# Reading a Binding Face: Substitutions in a Minibinder for a Cyclophilin-like Protein

One tyrosine stands out on this target. It sits in a loop beside a sheet lined with small and greasy side chains, and it offers a binder both an aromatic ring and a hydroxyl group. The target is a cyclophilin-like domain-containing protein from Pseudomonadota.

Target sequence: MNDAHQTAYFTANGQTFDIQLENNPTAQAFAELLPLDLTMRDHLNNEKFAALPNALPRQDQTAGYIQTGDIMLYQGGTLVVFYECFTSSYRYTRIGKINNPDQLKQALGRKDVQVKLTIE

The binder is a 91-residue helical minibinder.

Starting binder sequence: SLSEQELDAIEYFFHRFADKVEQEGPEAVSDDTIEQALEFLKELAEHAGENERARRLVKKYSRFVSRNMAEKLESNPELLELYEEIQRLAQ

This is the structural model for those sequences.
């Protein structure tokens, strides 16, 4: 946990989760956008998503098995945070994952959620 | 107004929605998903006067909703009225 590199945080409804960022150009560019305040929308009871203010670099791969806490980029500018596990043929670029996501679904709620993304 | 990133995110929503309808049928779509779809259509419609992409998307996705969600709209007067309001806003 005390990696000298940057650590990002995801806060929803008063609960803060640590993000482990991927080691790739997309995650680096994402980190440079922080802090962000986003209204994230729900989709299919699987994920929350929101537009980013800027397009980011892409290295798209087929998702395969998605796990709760996965944070991905759809195309150049859609941030997606998954709170269910499922198999997907959609293509994303990985940004990171929430380390301890057990309470993530509860924190996100059913509908729109205000999310603060920060970095130390 | 609406950025390209915001329009792309709305298209992500509808792409996933269309795939669910194709794979599982329209009955598998929850009322919450239909409400979110109508809220996105309303947002697109509010910008259709000055944003050509928003104008095209509200038209495209209104047709998708009317074709695939007719029974749910007809059975829920509040959703149907919202859909009709969106059509008026989008002209």
């Amino acid at each position: 946990m005390n990696d000298a590199h940057q650590t990002a945080y995801f806060t929803a409804n008063g609960q803060t989760f640590d993000i482990q960022l991927e080691n790739n150009p997309t995650a680096q560019a994402f980190a440079e956008l922080l802090p962000l305040d986003l209204t994230m929308r729900d989709h299919l009871n699987n994920e929350k998503f929101a537009a980013l203010p800027n397009a980011l670099p892409r290295q798209d791969q087929t998702a395969g098995y998605i796990q709760t806490g996965d944070i991905m980029l759809y195309q150049g500018g859609t941030l997606v945070v998954f709170y269910e596990c499922f198999t997907s043929s959609y293509r994303y670029t990985r940004i990171g994952k929430i380390n301890n996501p057990d309470q993530l679904k509860q924190a996100l709620g059913r509908k729109d959620v205000q999310v603060k993304l920060t970095i130390e | 107004s609406l950025s390209e990133q915001e329009l792309d995110a709305i298209e992500y929503f509808f792409h996933r929605f269309a795939d669910k309808v194709e794979q599982e049928g329209p009955e598998a779509v929850s009322d919450d998903t239909i409400e979110q779809a109508l809220e996105f259509l309303k947002e697109l419609a509010e910008h259709a006067g000055e944003n050509e992409r928003a104008r095209r998307l509200v038209k495209k996705y209104s047709r998708f909703v009317s074709r695939n969600m007719a029974e749910k709209l007809e059975s829920n007067p509040e959703l149907l009225e919202l859909y009709e309001e969106i059509q008026r806003l989008a002209q």

The tyrosine is the target's Tyr90. In the starting model, three residues on the binder's helix 1 meet it: His15, Arg16 and Asp19. Nearby, the binder's Ala9, Tyr12 and Phe13 cover the target's strand residues, including Phe49, Ala51 and Thr78. Helix 2 runs along a more charged edge, where the target shows Arg41, Arg110 and Lys111.

Nobody has measured binding here: the structures and the verdicts on them are all computed, and they stand as predictions. Each trial alters the template, meaning the best design so far, and a variant replaces the template only if it is predicted to bind better.

## Trial 1: Arg16His

Arg16 lies on the binder's helix 1. It packs against the target's His43, Leu44 and Tyr90, and forms a salt bridge with the target's Glu47. Is it correct to say that the Arg16His variant outperforms the template in predicted binding?

Incorrect; it is predicted to underperform, and the template stays. His16 gains a hydrogen bond to the target's His43 and still packs on His43 and Tyr90, but it loses Leu44 and the salt bridge. The backbone hydrogen bond from the binder's His15 to Tyr90 also disappears. A likely reason is that histidine is shorter and carries less positive charge, so it answers Glu47 poorly.

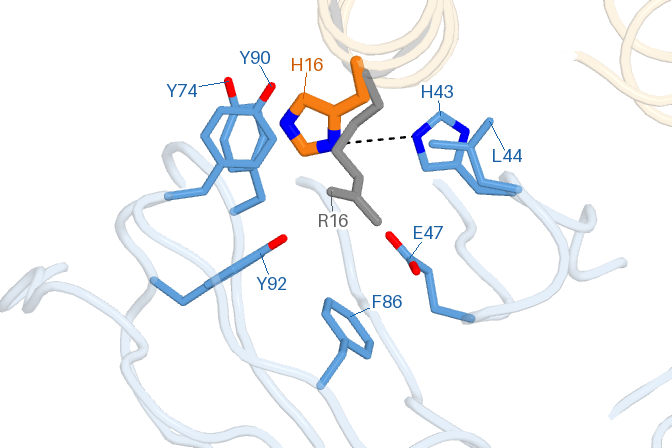
Close-up of Arg16His, with the old side chain in gray, the new one in orange and target residues including His43, Leu44, Glu47 and Tyr90 in blue. Only one of the repeated predictions is pictured each time, with dashes for its possible hydrogen bonds; the text follows the consensus of the predictions, so the two can differ.

## Trial 2: Asp19Met

Asp19 sits one helical turn further along helix 1. It packs on the target's Tyr90 and hydrogen-bonds to it. Is Asp19Met deleterious to predicted binding?

Yes, it is predicted to be deleterious, and the template is unchanged. Met19 still packs on Tyr90, but the hydrogen bond is gone. Methionine's side chain is greasy and uncharged, so it probably cannot replace the polar half of that contact.

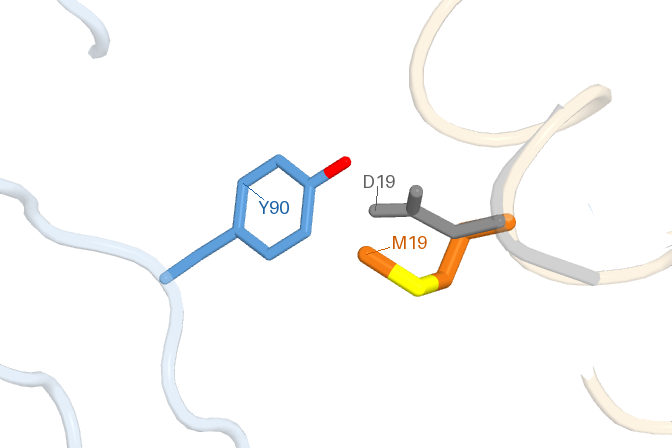
Close-up of Asp19Met beside the target's Tyr90.

## Trial 3: Glu24Asp with Phe40Leu

Two substitutions arrive together. Glu24, near the end of helix 1, has no steady contact with the target. Phe40, on helix 2, packs on the target's Arg41 and Phe49. Would you tag this variant better, worse or tie?

Better, by prediction, and the pair becomes part of the template. Asp24 still touches nothing steadily. Leu40 keeps Arg41 but gives up Phe49. Nearby, the binder's Glu43 gains a salt bridge with Arg41, and the binder's Glu39 no longer sits close to the like-charged Asp112 of the target. The smaller side chain at 40 may let these charges settle more favorably, but the two substitutions are never separated, so neither can claim the credit.

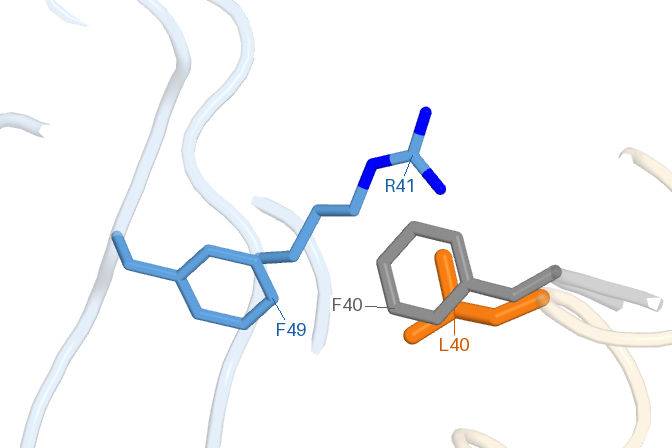
Close-up of Phe40Leu with the target's Arg41 and Phe49.

## Trial 4: Ala48Gln

Ala48 is on helix 2, away from the interface, with no steady contact to the target. Quick check on Ala48Gln: gain, loss or wash?

A wash, as far as the prediction goes, so the template stays. Gln48 finds no steady target contact either. A longer polar side chain that reaches nothing on the target has little obvious way to change binding.

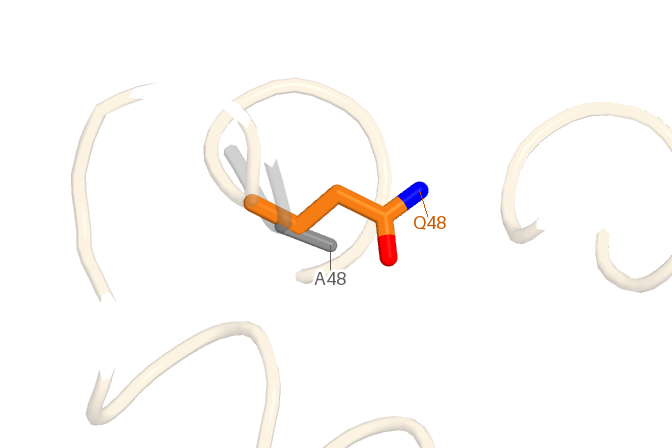
Close-up of Ala48Gln; no target residue is close enough to be drawn.

## Trial 5: Thr33Leu

Thr33, on helix 2, only grazes the target's Leu44 and Asn45. Is it correct to say that the Thr33Leu variant is predicted to bind the target better than the template?

Incorrect; it is predicted to do worse, and the template holds. Leu33 makes equally light contact, now with His43 and Leu44. Around it, the binder's His15 gains a hydrogen bond to the target's Tyr74, while Phe17 loses its backbone hydrogen bond to His43 and Glu35 loses its salt bridge with Lys111. Leucine is bulkier and cannot hydrogen-bond through its side chain, which may suit this spot less well.

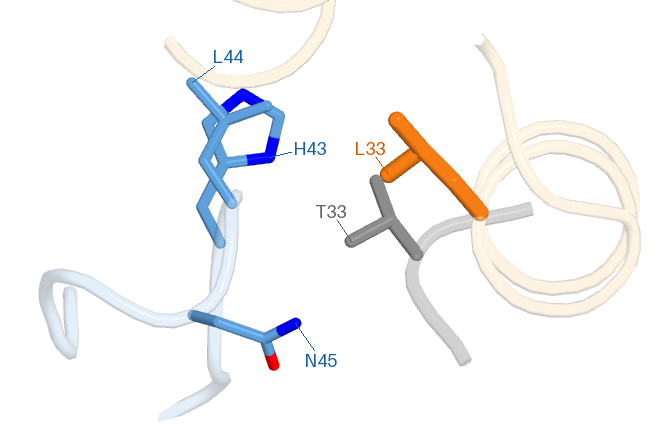
Close-up of Thr33Leu with the target's His43, Leu44 and Asn45.

## Trial 6: Gln36Glu

Gln36, on helix 2, lies at the edge of the target's Arg41, Asp42 and Asp112, making only light contact. Is Gln36Glu deleterious to predicted binding?

No, it is predicted to be neutral, and the template is kept. Glu36 packs on Arg41 and forms a salt bridge with it, yet its negative charge also lies close to that of Asp112. The attraction and the repulsion may roughly cancel.

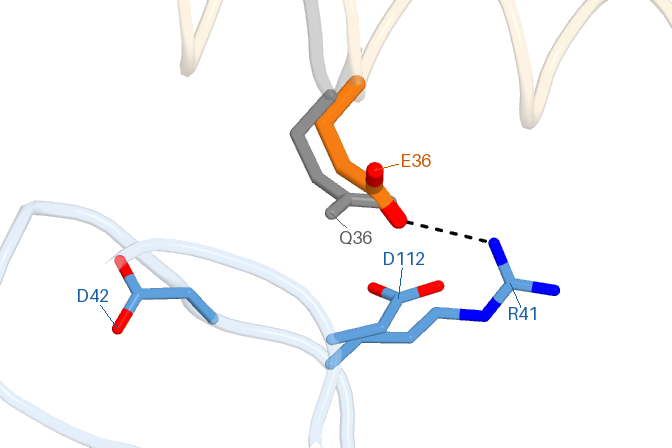
Close-up of Gln36Glu with the target's Arg41, Asp42 and Asp112.

## Trial 7: Glu35Asp

Glu35, next door on helix 2, forms a salt bridge with the target's Lys111. Tag the Glu35Asp variant: better, worse or tie?

A tie, on the computed ranking, and the template carries on. Asp35 keeps the negative charge on a shorter side chain, and no steady target contact remains. The salt bridge therefore seems to add little by itself to the prediction.

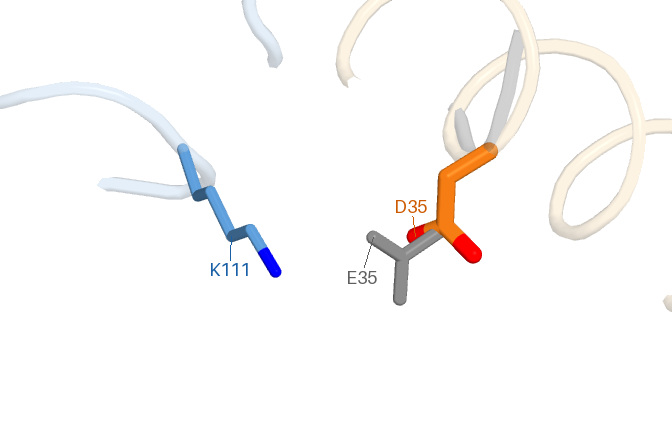
Close-up of Glu35Asp with the target's Lys111.

## Trial 8: Asp19Tyr with Gln36Tyr

Two positions change at once, both to tyrosine. Asp19 packs on and hydrogen-bonds to the target's Tyr90; Gln36 skims Arg41, Asp42 and Asp112. Quick check on the pair: gain, loss or wash?

A loss, and a large one by prediction; the template stands. Tyr19 has only slight contact with Tyr90, while Tyr36 packs on Arg41. The binder's Phe13 loses its backbone hydrogen bond to the target's His43, and the salt bridge from Glu35 to Lys111 goes too. Losing the small, charged Asp19 probably contributes, since Asp19Met was also predicted to be worse. How much Tyr36 adds to the damage cannot be read from a paired change.

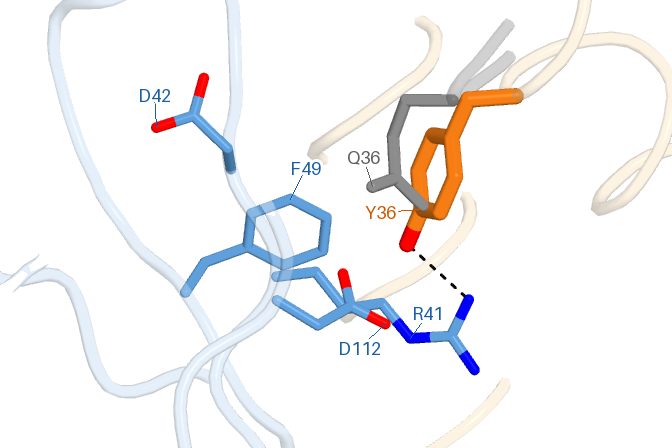
Close-up of Gln36Tyr with the target's Arg41, Asp42, Phe49 and Asp112.

## Trial 9: Phe13Tyr with Gln36Arg

Another pair. Phe13, on helix 1, packs on the target's His43 and Phe49, and its backbone hydrogen-bonds to His43. Gln36 is again the light toucher of Arg41, Asp42 and Asp112. Is it correct to say that this double variant outperforms the template in predicted binding?

Incorrect; it is expected to underperform, and the template remains. Tyr13 keeps every listed contact of Phe13. Arg36 has slight contact with Asp42 alone, and the binder's Glu35 loses its salt bridge with Lys111. One possible reason is that Arg36 brings positive charge toward a region that already holds the target's Arg41, but the added hydroxyl at 13 could matter as well. The pair does not tell them apart.

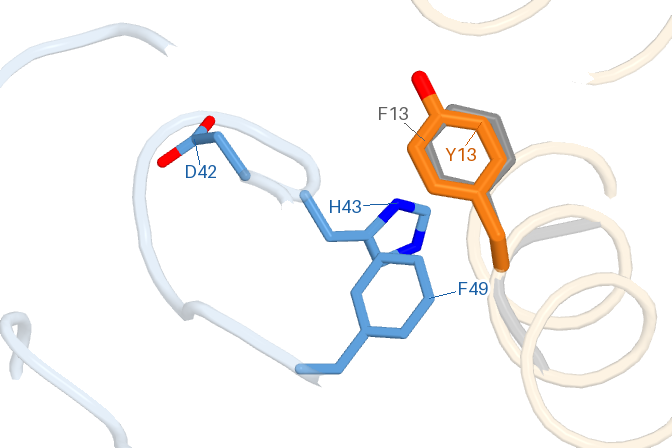
Close-up of Phe13Tyr with the target's Asp42, His43 and Phe49.

## Trial 10: Gln5Leu

Gln5, near the start of helix 1, makes light contact with a run of target residues: Ala51, Leu52, Pro53, Asn54 and Ala55. Is Gln5Leu deleterious to predicted binding?

No; it is predicted to be advantageous, and Leu5 joins the template. The new side chain packs on Asn54. Most of the residues around it are nonpolar, so a greasy leucine plausibly suits the neighborhood better than a polar glutamine.

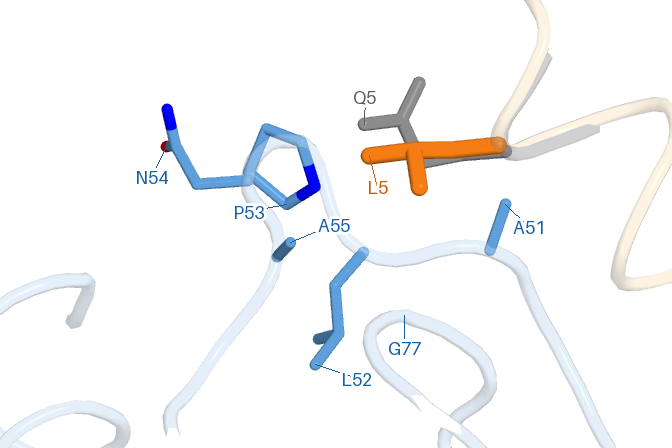
Close-up of Gln5Leu with target residues including Leu52, Pro53, Asn54 and Ala55.

## Trial 11: Arg67Lys

Arg67 is on helix 3, with no steady contact to the target. Would you tag Arg67Lys better, worse or tie?

A tie, according to the prediction, and the template is untouched. Lys67 makes no steady contact either. The swap keeps the positive charge at a site away from the target, so a flat result is unsurprising.

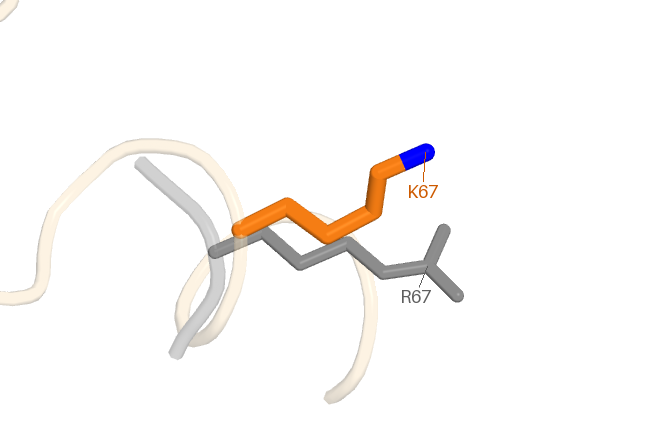
Close-up of Arg67Lys; no target residue is close enough to be drawn.

## Trial 12: Gln36Val

In the current template, the binder's Gln36 packs on the target's Arg41. Quick check on Gln36Val: gain, loss or wash?

A gain, by prediction, and Val36 enters the template. The contacts do not explain it: Val36 gives up its packing on Arg41 and has only a faint touch on Asp42. Valine is smaller and uncharged, but nothing in the modelled interface shows why that should help.

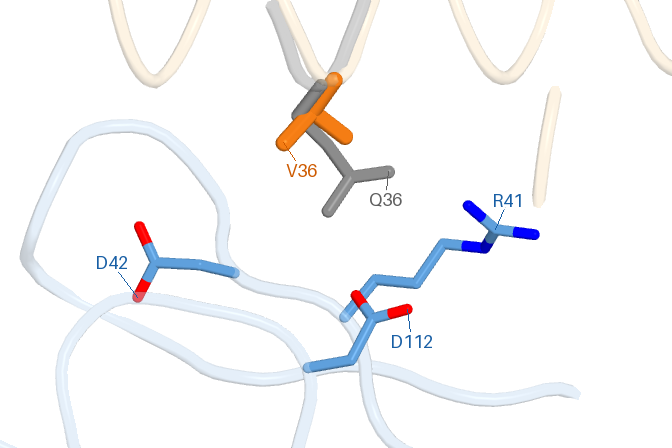
Close-up of Gln36Val with the target's Arg41, Asp42 and Asp112.

## Trial 13: Glu6Gln

Glu6, on helix 1, lightly touches the target's Ala51. Is it correct to say that the Glu6Gln variant outperforms the template in predicted binding?

Incorrect; its predicted performance is on par, and the template stays. Gln6 has the same light contact with Ala51. The substitution removes a charge while keeping the size similar, and a small nonpolar alanine probably gives little reason to prefer either side chain.

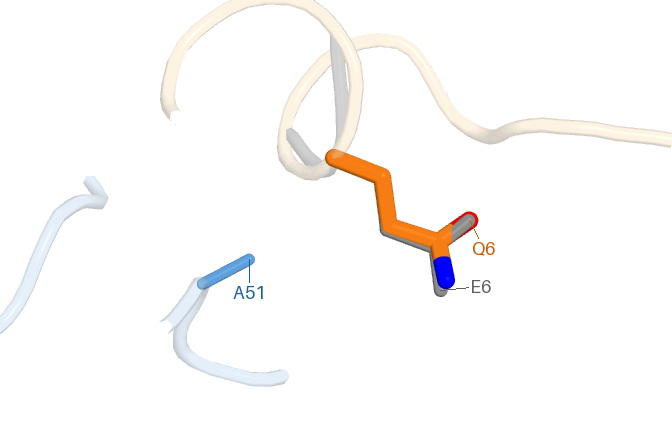
Close-up of Glu6Gln with the target's Ala51.

## Trial 14: Ala48Gln

This substitution returns on a template that now carries Leu5 and Val36. Ala48 still has no steady contact with the target. Is Ala48Gln deleterious to predicted binding in this new setting?

No, it is again predicted to be neutral, and the template is kept. Gln48 itself reaches nothing. Elsewhere in the binder, Leu5 now packs on the target's Ala55, Val36 packs on Arg41, and Glu39 forms a salt bridge with Arg41. These extra contacts bring no predicted gain, a reminder that a longer contact list is not the same as a better design.

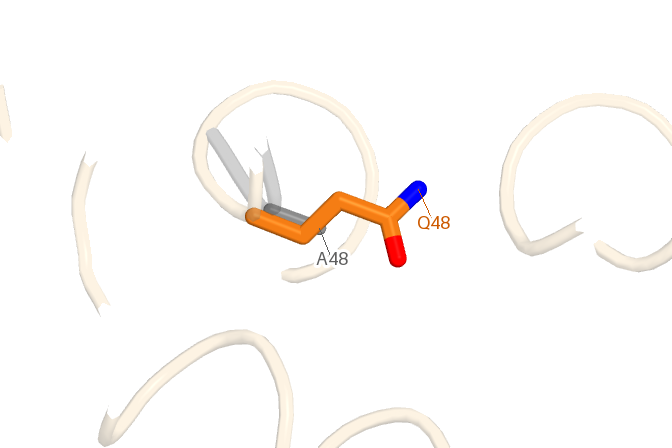
Close-up of Ala48Gln on the later template; no target residue is close enough to be drawn.

## Trial 15: Ala9Val

Ala9, on helix 1, packs on the target's Phe49 and Ala51. Tag the Ala9Val variant: better, worse or tie?

Worse, and by a wide margin in the prediction; the template is unchanged. Val9 touches more of the target, packing on Phe49, Ala50, Ala51 and Thr78, but the binder's Tyr12 loses its packing on Phe49. The likely reason is size: the bulkier valine may crowd a place that suits a small side chain.

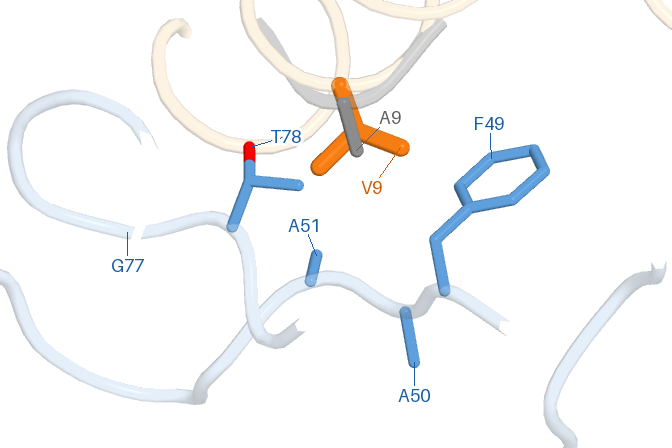
Close-up of Ala9Val with target residues including Phe49, Ala50, Ala51 and Thr78.

## Trial 16: Leu5Thr with Arg16His

Leu5 packs on the target's Asn54. Arg16 packs on His43, Leu44 and Tyr90 and pairs with Glu47. Both change together. Quick check: gain, loss or wash?

A loss, by prediction, and the template stays. Thr5 hydrogen-bonds to the backbone of the target's Leu52, while His16 keeps His43 and Tyr90 but loses Leu44 and the salt bridge. The binder's His15 and Thr33 each lose a hydrogen bond to the target. Arg16His was predicted to be worse alone, so it probably contributes here; the share due to Leu5Thr stays unknown.

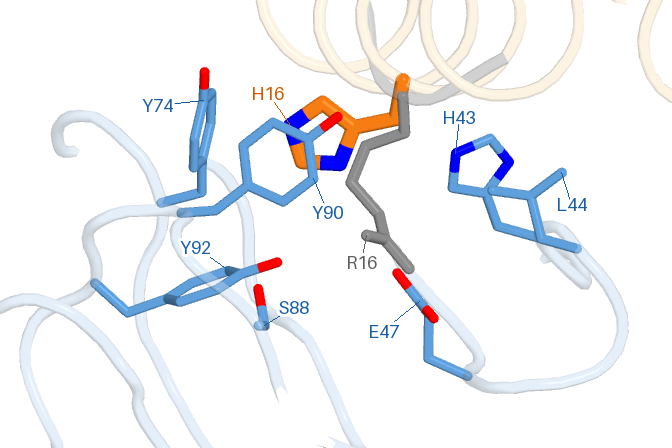
Close-up of Arg16His with target residues including His43, Leu44, Glu47 and Tyr90.

## The design that stands at the end

The best design overall is the template left after these trials. It differs from the start by Gln5Leu, Glu24Asp, Gln36Val and Phe40Leu, and is predicted to bind far better than the starting binder.

Final binder sequence: SLSELELDAIEYFFHRFADKVEQDGPEAVSDDTIEVALELLKELAEHAGENERARRLVKKYSRFVSRNMAEKLESNPELLELYEEIQRLAQ

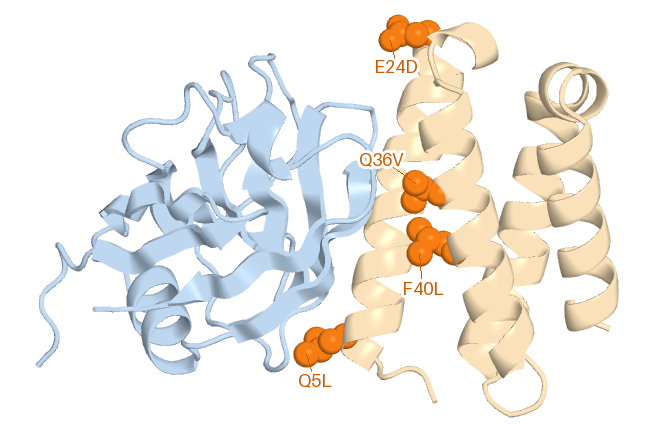
The whole final complex, with the target in pale blue, the binder in pale orange and the side chains that differ from the start as orange spheres.

## What this target wants from a binder

The predictions favor a helix 1 that meets the sheet closely. Position 9 wants a small side chain: alanine fits against the target's Phe49 and Ala51, and valine is heavily penalized. Position 5, beside the loop from Leu52 to Ala55, favors leucine over glutamine; threonine there was seen only alongside another change.

Around the target's Tyr90 and Glu47, polarity and charge matter. Position 16 favors a long, positively charged arginine, with histidine predicted to be worse alone and in a pair. Position 19 favors aspartate, which can both pack on Tyr90 and hydrogen-bond to it. Methionine is predicted to be worse, and tyrosine appeared in a pair that fared far worse. Phenylalanine at 13 is the safer choice, though tyrosine was never tested alone.

On helix 2, threonine at 33 is favored over leucine. Position 36 favors valine, for reasons the contacts leave open; glutamate matches glutamine, while tyrosine and arginine appeared only in losing pairs. Leucine at 40 belongs to a winning pair, so its own value is likely but unproven. Glutamate at 35 can pair with Lys111, yet shortening it costs nothing in the prediction.

The binder's Tyr12 has the broadest set of contacts, reaching Glu47, Phe49, Tyr74, Thr78, Val80 and Tyr92. It was never varied, so its importance is inferred from the model alone. Above all, avoid bulk where the helix sits tight, avoid giving up the polar partners of Tyr90 and Glu47, and do not expect much from surface changes that never reach the target.